The site to be bound on 3-dehydroquinate dehydratase mixes two kinds of chemistry. Its helices present nonpolar side chains, with charged and polar groups close by in the same helices and the surrounding loops. A binder has to cover the greasy surface without burying polar groups that it cannot pair. Here the binder is a nanobody (VHH). Every structure and every effect on binding described below is computed, not measured.

Target sequence: MSRLLLLNGPNLGILGQREPEVYGKATLADIEAAVAQEVKDNGWDVVSVQRESEGELIQAIQSNYDTVGAIVNPGALMIAGWSLRDALANYPRPWIEVHLSNVWAREQFRHESVIAPLASGIVVGLGAYGYELAARALLNLTRD

Starting nanobody: EVQLVESGGGLVQAGGSLRLSCVASGITVSESLLAWYRQPPGNERDWVATIYSTAIFYADSVKGRFTVSRDNAKNTLYLQMNSLEPEDTATYYCWDFFTDIWGQGTLVTVSS

Folding the sequences together gives this model.
Amino acid sequence: MSRLLLLNGPNLGILGQREPEVYGKATLADIEAAVAQEVKDNGWDVVSVQRESEGELIQAIQSNYDTVGAIVNPGALMIAGWSLRDALANYPRPWIEVHLSNVWAREQFRHESVIAPLASGIVVGLGAYGYELAARALLNLTRD
Amino acid sequence: EVQLVESGGGLVQAGGSLRLSCVASGITVSESLLAWYRQPPGNERDWVATIYSTAIFYADSVKGRFTVSRDNAKNTLYLQMNSLEPEDTATYYCWDFFTDIWGQGTLVTVSS
Repeated sequence: MSRLLLLNGPNLGILGQREPEVYGKATLADIEAAVAQEVKDNGWDVVSVQRESEGELIQAIQSNYDTVGAIVNPGALMIAGWSLRDALANYPRPWIEVHLSNVWAREQFRHESVIAPLASGIVVGLGAYGYELAARALLNLTRD
Repeated sequence: EVQLVESGGGLVQAGGSLRLSCVASGITVSESLLAWYRQPPGNERDWVATIYSTAIFYADSVKGRFTVSRDNAKNTLYLQMNSLEPEDTATYYCWDFFTDIWGQGTLVTVSS
């Protein structure tokens, strides 16, 4: 069974509670279900990991090299997640960076992501729907 | 419980300097994404500077004049403001990204 890795970084475990006018009302569980639904007809399962620690996210990447692709919302690690970037450089499959908000419309410190240069693509500003679009992108990018 | 308390505001002449402090409790300053914002009288709140890990970012309007630092032993965030201009007059707030807690603010008035 092919598996899709869904990684969410710090503070993303409380989605739906914090700043809903910025991040929307969808919970992490809602996002997981939506991604699973998007990929089920292709026979993919979803491995979902959310951690507050950069080190634990790195361990999740290293433990899941057998996944067919990944969706990564780095949270605040977009700013200074250099170790996460190194781990993603070693991930052998396509992956998409996702942000719920349009980071370009927010404060200047959010305008660059240390992991973005390694991503196969980036989706921003579409809320939870961005994860579904990322899943569709991975289905297309992994087609043989 | 998380609390952020700003201090160090006051009246200063243009060209002067001022250092603001934000004392944190309930969070560890060295592990937090912390920012300074300011709200000029009658205007919206503007971002000033952010510090997270070794990364520090400044708004273009303060770059080269303001410096963010922290003292981990005192669990305190600082904003060193040099070459102050009347346009820097505002209430300055510290903010913690992970808890979404704001301080009460400290007023800075820059006179000509």

Residues are numbered sequentially along each chain, not by an antibody scheme. In the starting model, the nanobody's framework meets target E107, Q108 and F109, while CDR1 also touches F109. CDR2 lies against target A76, I79, A80 and F109, and CDR3 reaches P10, R18, E19 and A76. Each variant is made from and compared with the reference, the best design up to that point.

## Variant 1: S53D

S53D puts a negative charge on a CDR2 position where serine only grazes target A80. Predicted affinity is essentially unchanged, and the starting design remains the reference. The aspartate makes the same marginal contact, which suggests that this position lies at the rim of the interface.

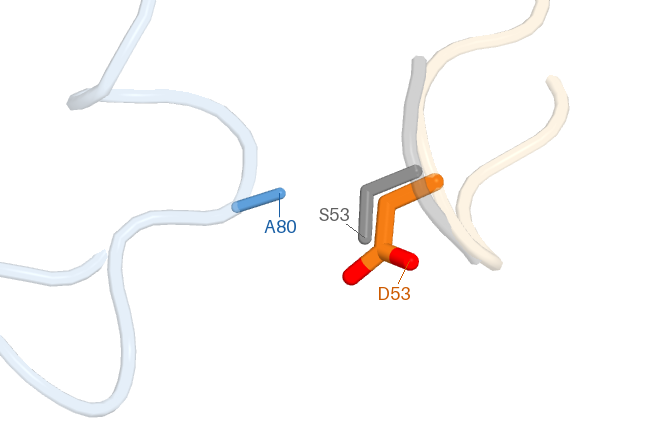
S53D beside target A80, with the old side chain in gray, the new one in orange and target residues in blue. Each close-up shows one of several predicted models, with close polar atoms joined by dashes; the text goes by what most predictions agree on, which may be fewer bonds.

## Variant 2: F57R and D100N

F57R replaces a CDR2 ring that rests on target I79 and F109, and D100N neutralizes a CDR3 carboxylate lying against target E19. The variant is expected to be a stronger binder and becomes the reference.

R57 keeps both contacts, reaches target E112, and hydrogen-bonds to the backbone of F109 and E112. N100 stays against E19 without the like charge, and binder F98 gains a backbone hydrogen bond to target N11. Both the new bonds and the relief of repulsion are plausible causes, but their shares cannot be separated.

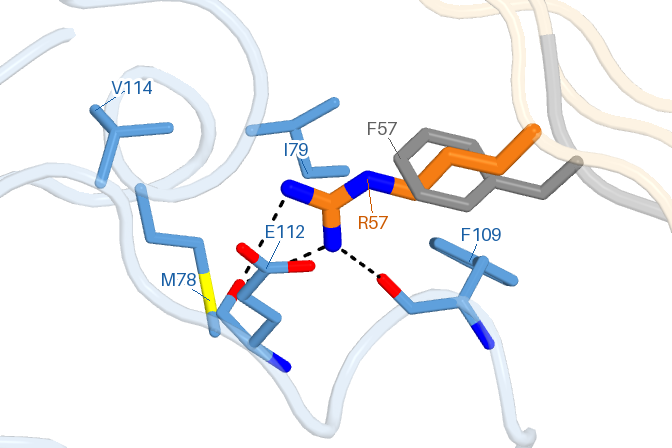
F57R with target M78, I79, F109, E112 and V114.

## Variant 3: A55D

In CDR2, A55 sits against target I79 and A80, and A55D gives it a carboxylate. Predicted affinity falls, so alanine stays. D55 only brushes target I79, W82 and V114, and binder F98 no longer packs against target N11. A charged group is costly to strip of water and probably suits this nonpolar spot less well than a methyl does.

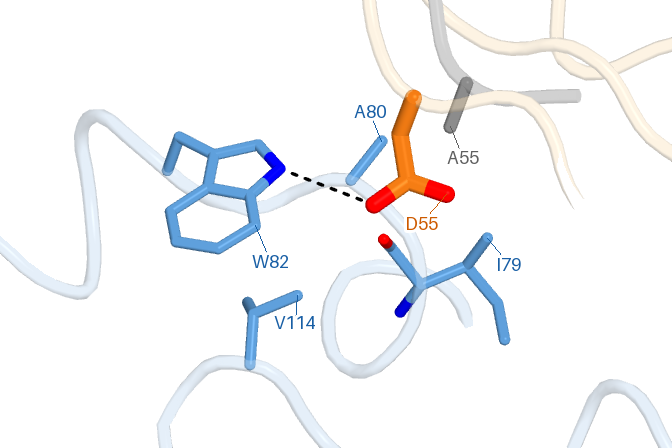
A55D with target I79, A80, W82 and V114.

## Variant 4: Y52G

Y52G removes the CDR2 side chain that covers target A76, L77 and A80. The change is expected to hurt greatly and is dropped. The variant cannot be placed reliably on the target, so its contacts are unknown. Losing the ring presumably uncovers the nonpolar patch, and glycine may also loosen the loop.

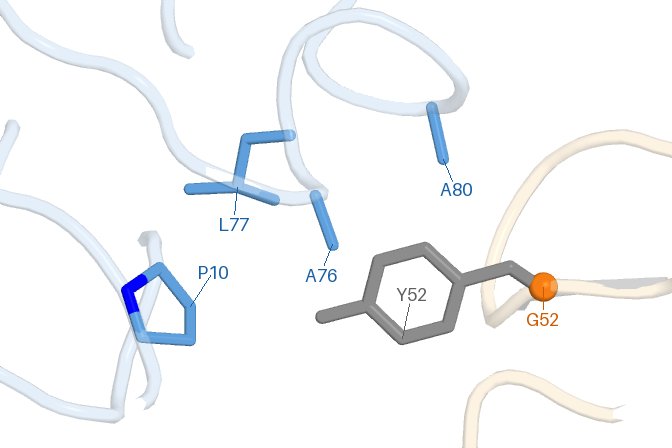
Y52G laid onto the reference pose, with target P10, A76, L77 and A80.

## Variant 5: F97G and F98L

F97G and F98L replace adjacent CDR3 rings. F97 contacts target R18 and A76, while F98 lies against P10, N11 and A76 and makes a backbone hydrogen bond to N11. The modelled interaction gets weaker, and neither change is kept.

G97 is left skimming target N11 and R18. L98 retains the backbone bond but loses the packing, although binder W95 settles onto target F109. Lost aromatic surface is the likely cost, and either position could be responsible.

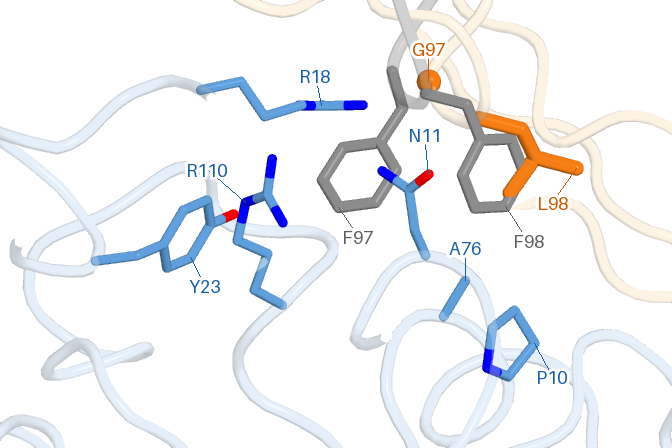
F97G and F98L with target P10, N11, R18, Y23, A76 and R110.

## Variant 6: Y52M and N100Y

Y52M puts a flexible chain in place of the ring over target A76, L77 and A80, and N100Y enlarges the residue touching target E19. Predicted affinity falls sharply, and the reference stands.

M52 reaches A76 and A80 but misses L77. Y100 keeps E19 and adds packing and a hydrogen bond with target R18, and binder R57 gains a bond to the backbone of target M78. Given Y52G, the missing ring is the natural suspect, though N100Y may contribute.

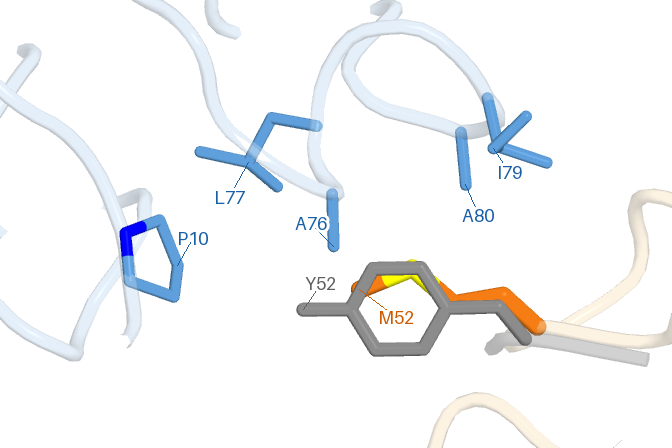
Y52M with target P10, A76, L77, I79 and A80.

## Variant 7: W95D

W95D swaps in aspartate for a CDR3 tryptophan in light contact with target F109 and R110. The variant is expected to be a much weaker binder and is discarded. No dependable model of its complex emerges, and the faint original contacts do not explain so large a loss. The tryptophan may support the shape of CDR3, or a charge may be poorly tolerated here.

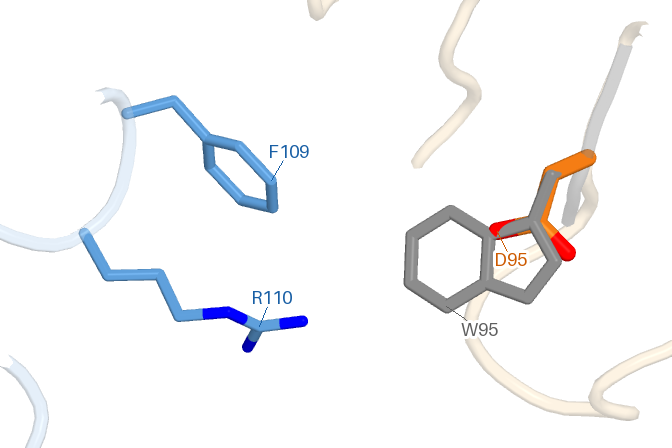
W95D laid onto the reference pose, with target F109 and R110.

## Variant 8: T50L

T50L turns a small polar CDR2 residue touching target F109 into a larger hydrocarbon. Predicted affinity rises, and this variant becomes the reference. L50 contacts both I79 and F109 on the target, and binder W95 now packs against F109 too. Leucine probably fits this nonpolar space better than threonine and has no hydroxyl to bury.

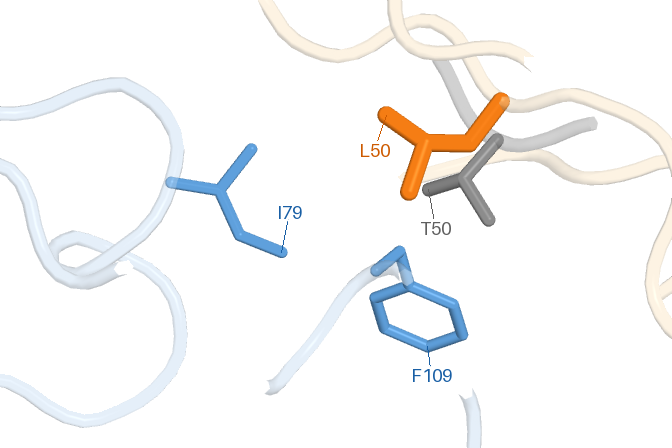
T50L with target I79 and F109.

## Variant 9: L50T and R57Y

L50T restores threonine where leucine touches target I79 and F109. R57Y replaces an arginine that contacts the same pair and hydrogen-bonds to the backbone of I79, F109 and E112. The modelled interaction gets much weaker, so L50 and R57 stay.

Both new residues touch only F109. Binder A55 also loses target I79 and A80, and framework D60 loses a hydrogen bond to target Q108. Undoing T50L probably explains part of the drop, and the loss of arginine's backbone bonds may add to it.

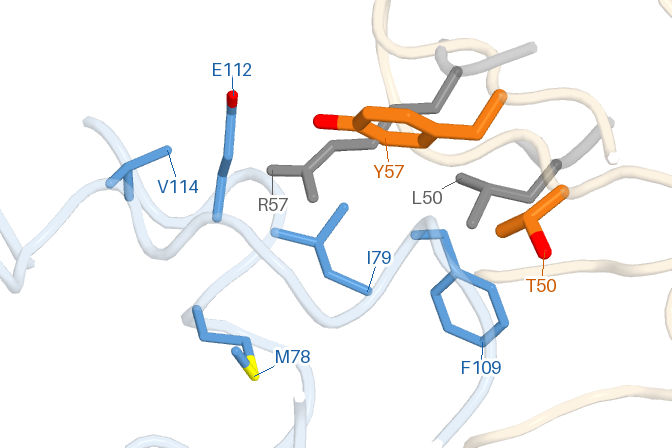
L50T and R57Y with target M78, I79, F109, E112 and V114.

## Variant 10: Y52L

Y52L substitutes a branched aliphatic side chain for the tyrosine, which in this reference spans target A76, L77, I79 and A80. Predicted affinity falls steeply, and tyrosine is retained. L52 touches only A80, and binder W95 loses its packing with target F109. Together with the glycine and methionine variants, this suggests that hydrophobicity is not enough and that the patch needs the reach and flat face of a ring.

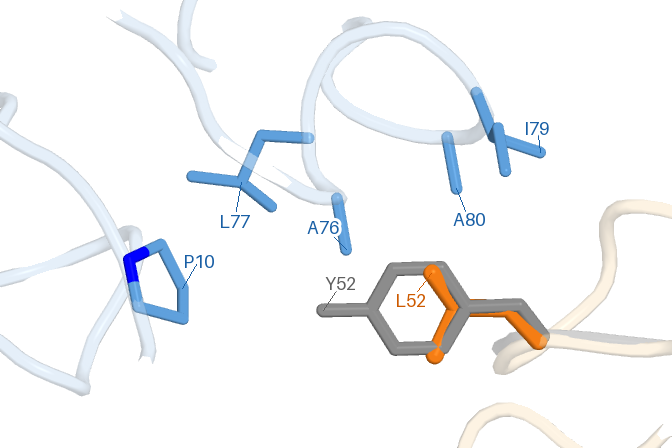
Y52L with target P10, A76, L77, I79 and A80.

## Variant 11: F97W

F97W enlarges a CDR3 ring that at this stage contacts only target A76. The change is expected to help and is carried into a new reference. W97 keeps A76 and extends to target F109 and R110, although binder L50 loses touch with target I79. The broader indole likely helps by bridging two helical segments of the site.

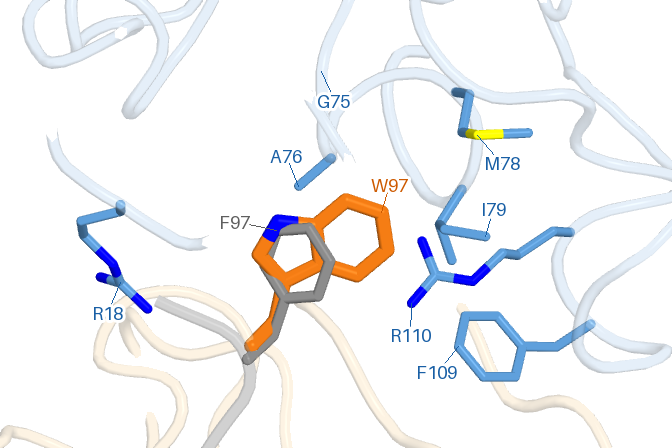
F97W with target residues including A76, F109 and R110.

## Variant 12: S53D

S53D is now made in the updated reference, where the serine still just brushes target A80. The modelled interaction holds about steady, and the change is not adopted. D53 has the same glancing contact, and binder R57 loses its packing against target E112 at no evident cost.

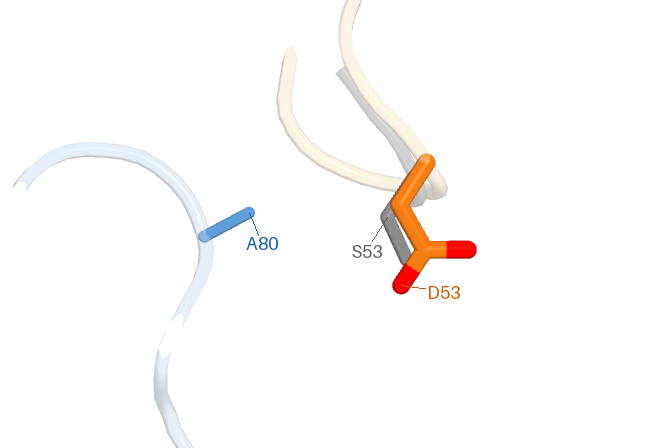
S53D beside target A80.

## Variant 13: S53N

S53N places a neutral amide at the same position, on the fringe of target A80. Predicted affinity stays about level, and serine remains. Asparagine hardly engages A80 either, so the choice among these small polar residues appears to matter little.

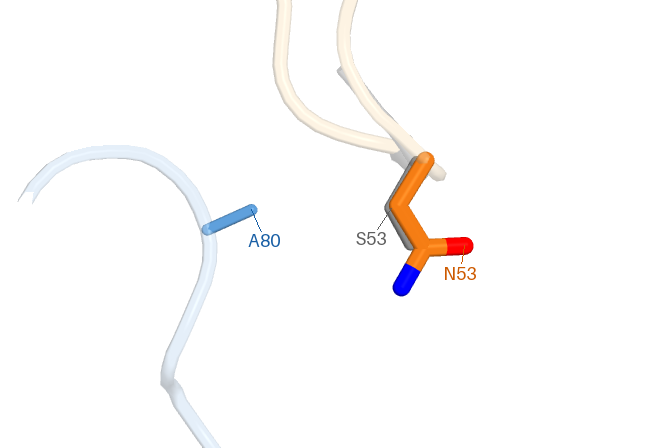
S53N beside target A80.

## Variant 14: L50M

L50M exchanges the leucine against target F109 for a longer, unbranched chain. This variant is expected to be a weaker binder, and leucine is kept. M50 touches target I79 as well as F109, while L33 in the binder's CDR1 loses its own contact with I79. Reaching I79 is evidently not sufficient. Methionine may displace a neighbour, or pay more than leucine to be held in one conformation.

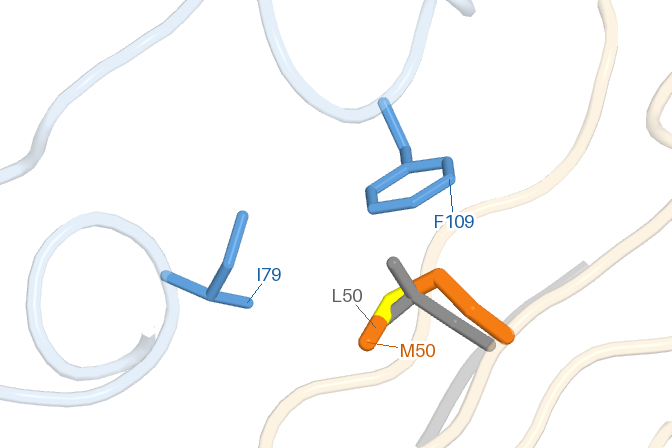
L50M with target I79 and F109.

## Variant 15: R57L and N100D

R57L removes the arginine that lies along target I79, F109 and E112 and bonds to their backbone. N100D puts a charge back where asparagine now hydrogen-bonds to target E19. Predicted affinity falls, and the reference is unchanged.

L57 only grazes I79 and F109, and D100 sets a like charge beside E19. Binder A55 loses target I79, while W97 gains a backbone hydrogen bond to target R18. The result fits the reading of variant 2, but again does not separate lost bonds from repulsion.

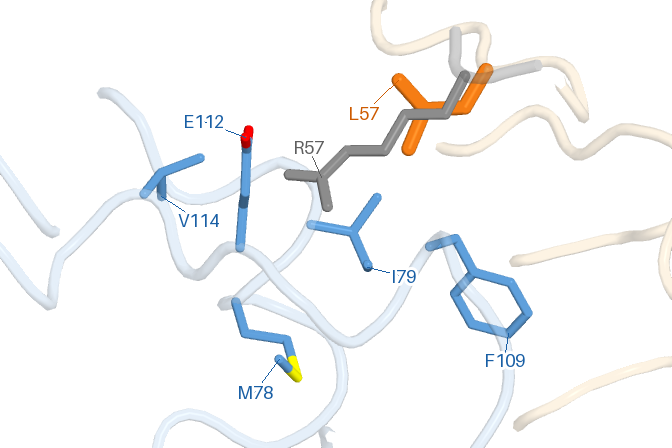
R57L with target M78, I79, F109, E112 and V114.

## Variant 16: L50V and N100W

L50V shortens the side chain on target F109, and N100W replaces the amide bonded to target E19 with an indole. Together they are expected to hurt, and both are set aside.

V50 still touches F109. W100 spreads over target E19, V22 and Y23 but loses the hydrogen bond, and binder L33 picks up target A76. A looser fit at position 50 or the missing bond may outweigh the added surface.

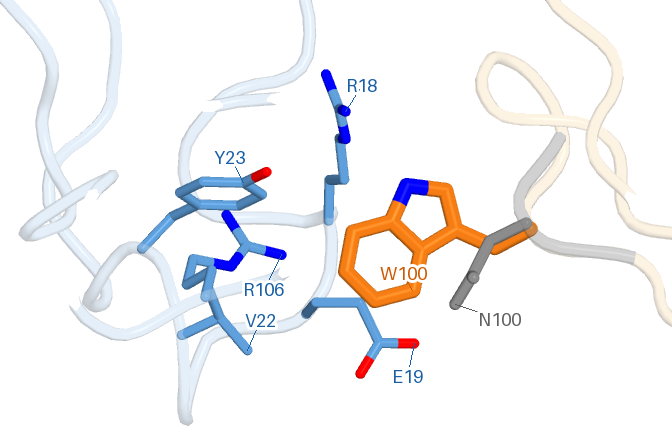
N100W with target R18, E19, V22, Y23 and R106.

## Variant 17: L50Y

L50Y introduces a phenol ring where leucine meets target F109. The modelled interaction gets far weaker, and the change is rejected. There is no trustworthy placement from which to read new contacts. Tyrosine is probably too bulky for the space beside F109, which several other binder side chains also contact.

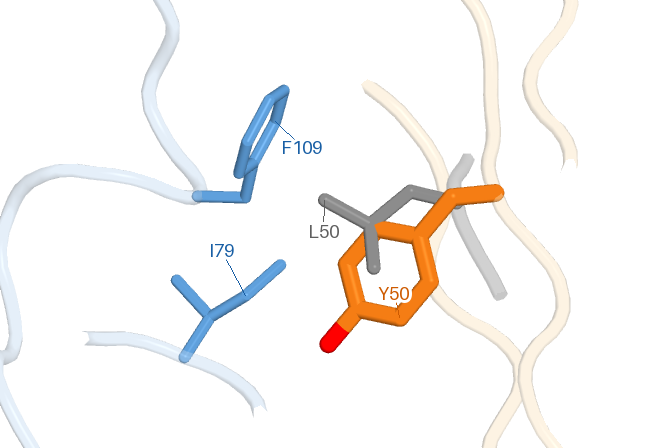
L50Y laid onto the reference pose, with target I79 and F109.

## The resulting design

The best design overall is variant 11, which carries T50L, F57R, F97W and D100N. It is expected to be a much stronger binder than the starting nanobody, and its interface is modelled with confidence.

Final nanobody: EVQLVESGGGLVQAGGSLRLSCVASGITVSESLLAWYRQPPGNERDWVALIYSTAIRYADSVKGRFTVSRDNAKNTLYLQMNSLEPEDTATYYCWDWFTNIWGQGTLVTVSS

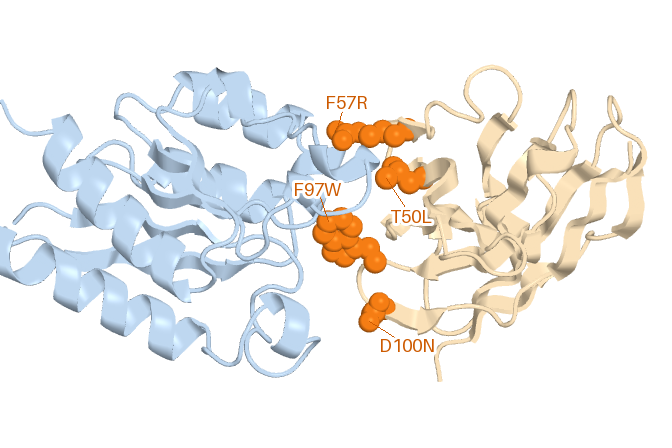
The whole final complex, with the target in pale blue, the nanobody in pale orange and the side chains that differ from the start as orange spheres.

## What this target wants from a binder

The predictions favor closely fitted nonpolar cover over target A76, L77, I79, A80 and F109. On the binder, that means tyrosine at 52, leucine at 50, alanine at 55 and tryptophan at 97. W95 is worth keeping despite its modest contact. So is F98, against target P10 and N11, although it is only tested alongside another change.

Around this core, the predictions favor arginine at binder position 57 to hydrogen-bond with the target backbone, and neutral asparagine at 100 beside target E19. The evidence for both comes from paired changes. Framework Y37, W47 and D60 meet target E107 to F109 but are untested, and binder position 53 accepts serine, aspartate or asparagine about equally.

The predictions argue against trading the binder's ring at 52 for glycine or an aliphatic chain, placing aspartate at 55 or 95, and removing the rings at 97 and 98 together. A negative charge beside target E19 also looks unfavorable. At binder position 50, both flexible methionine and bulky tyrosine are best avoided, since the space beside target F109 appears to select for shape as well as nonpolar character.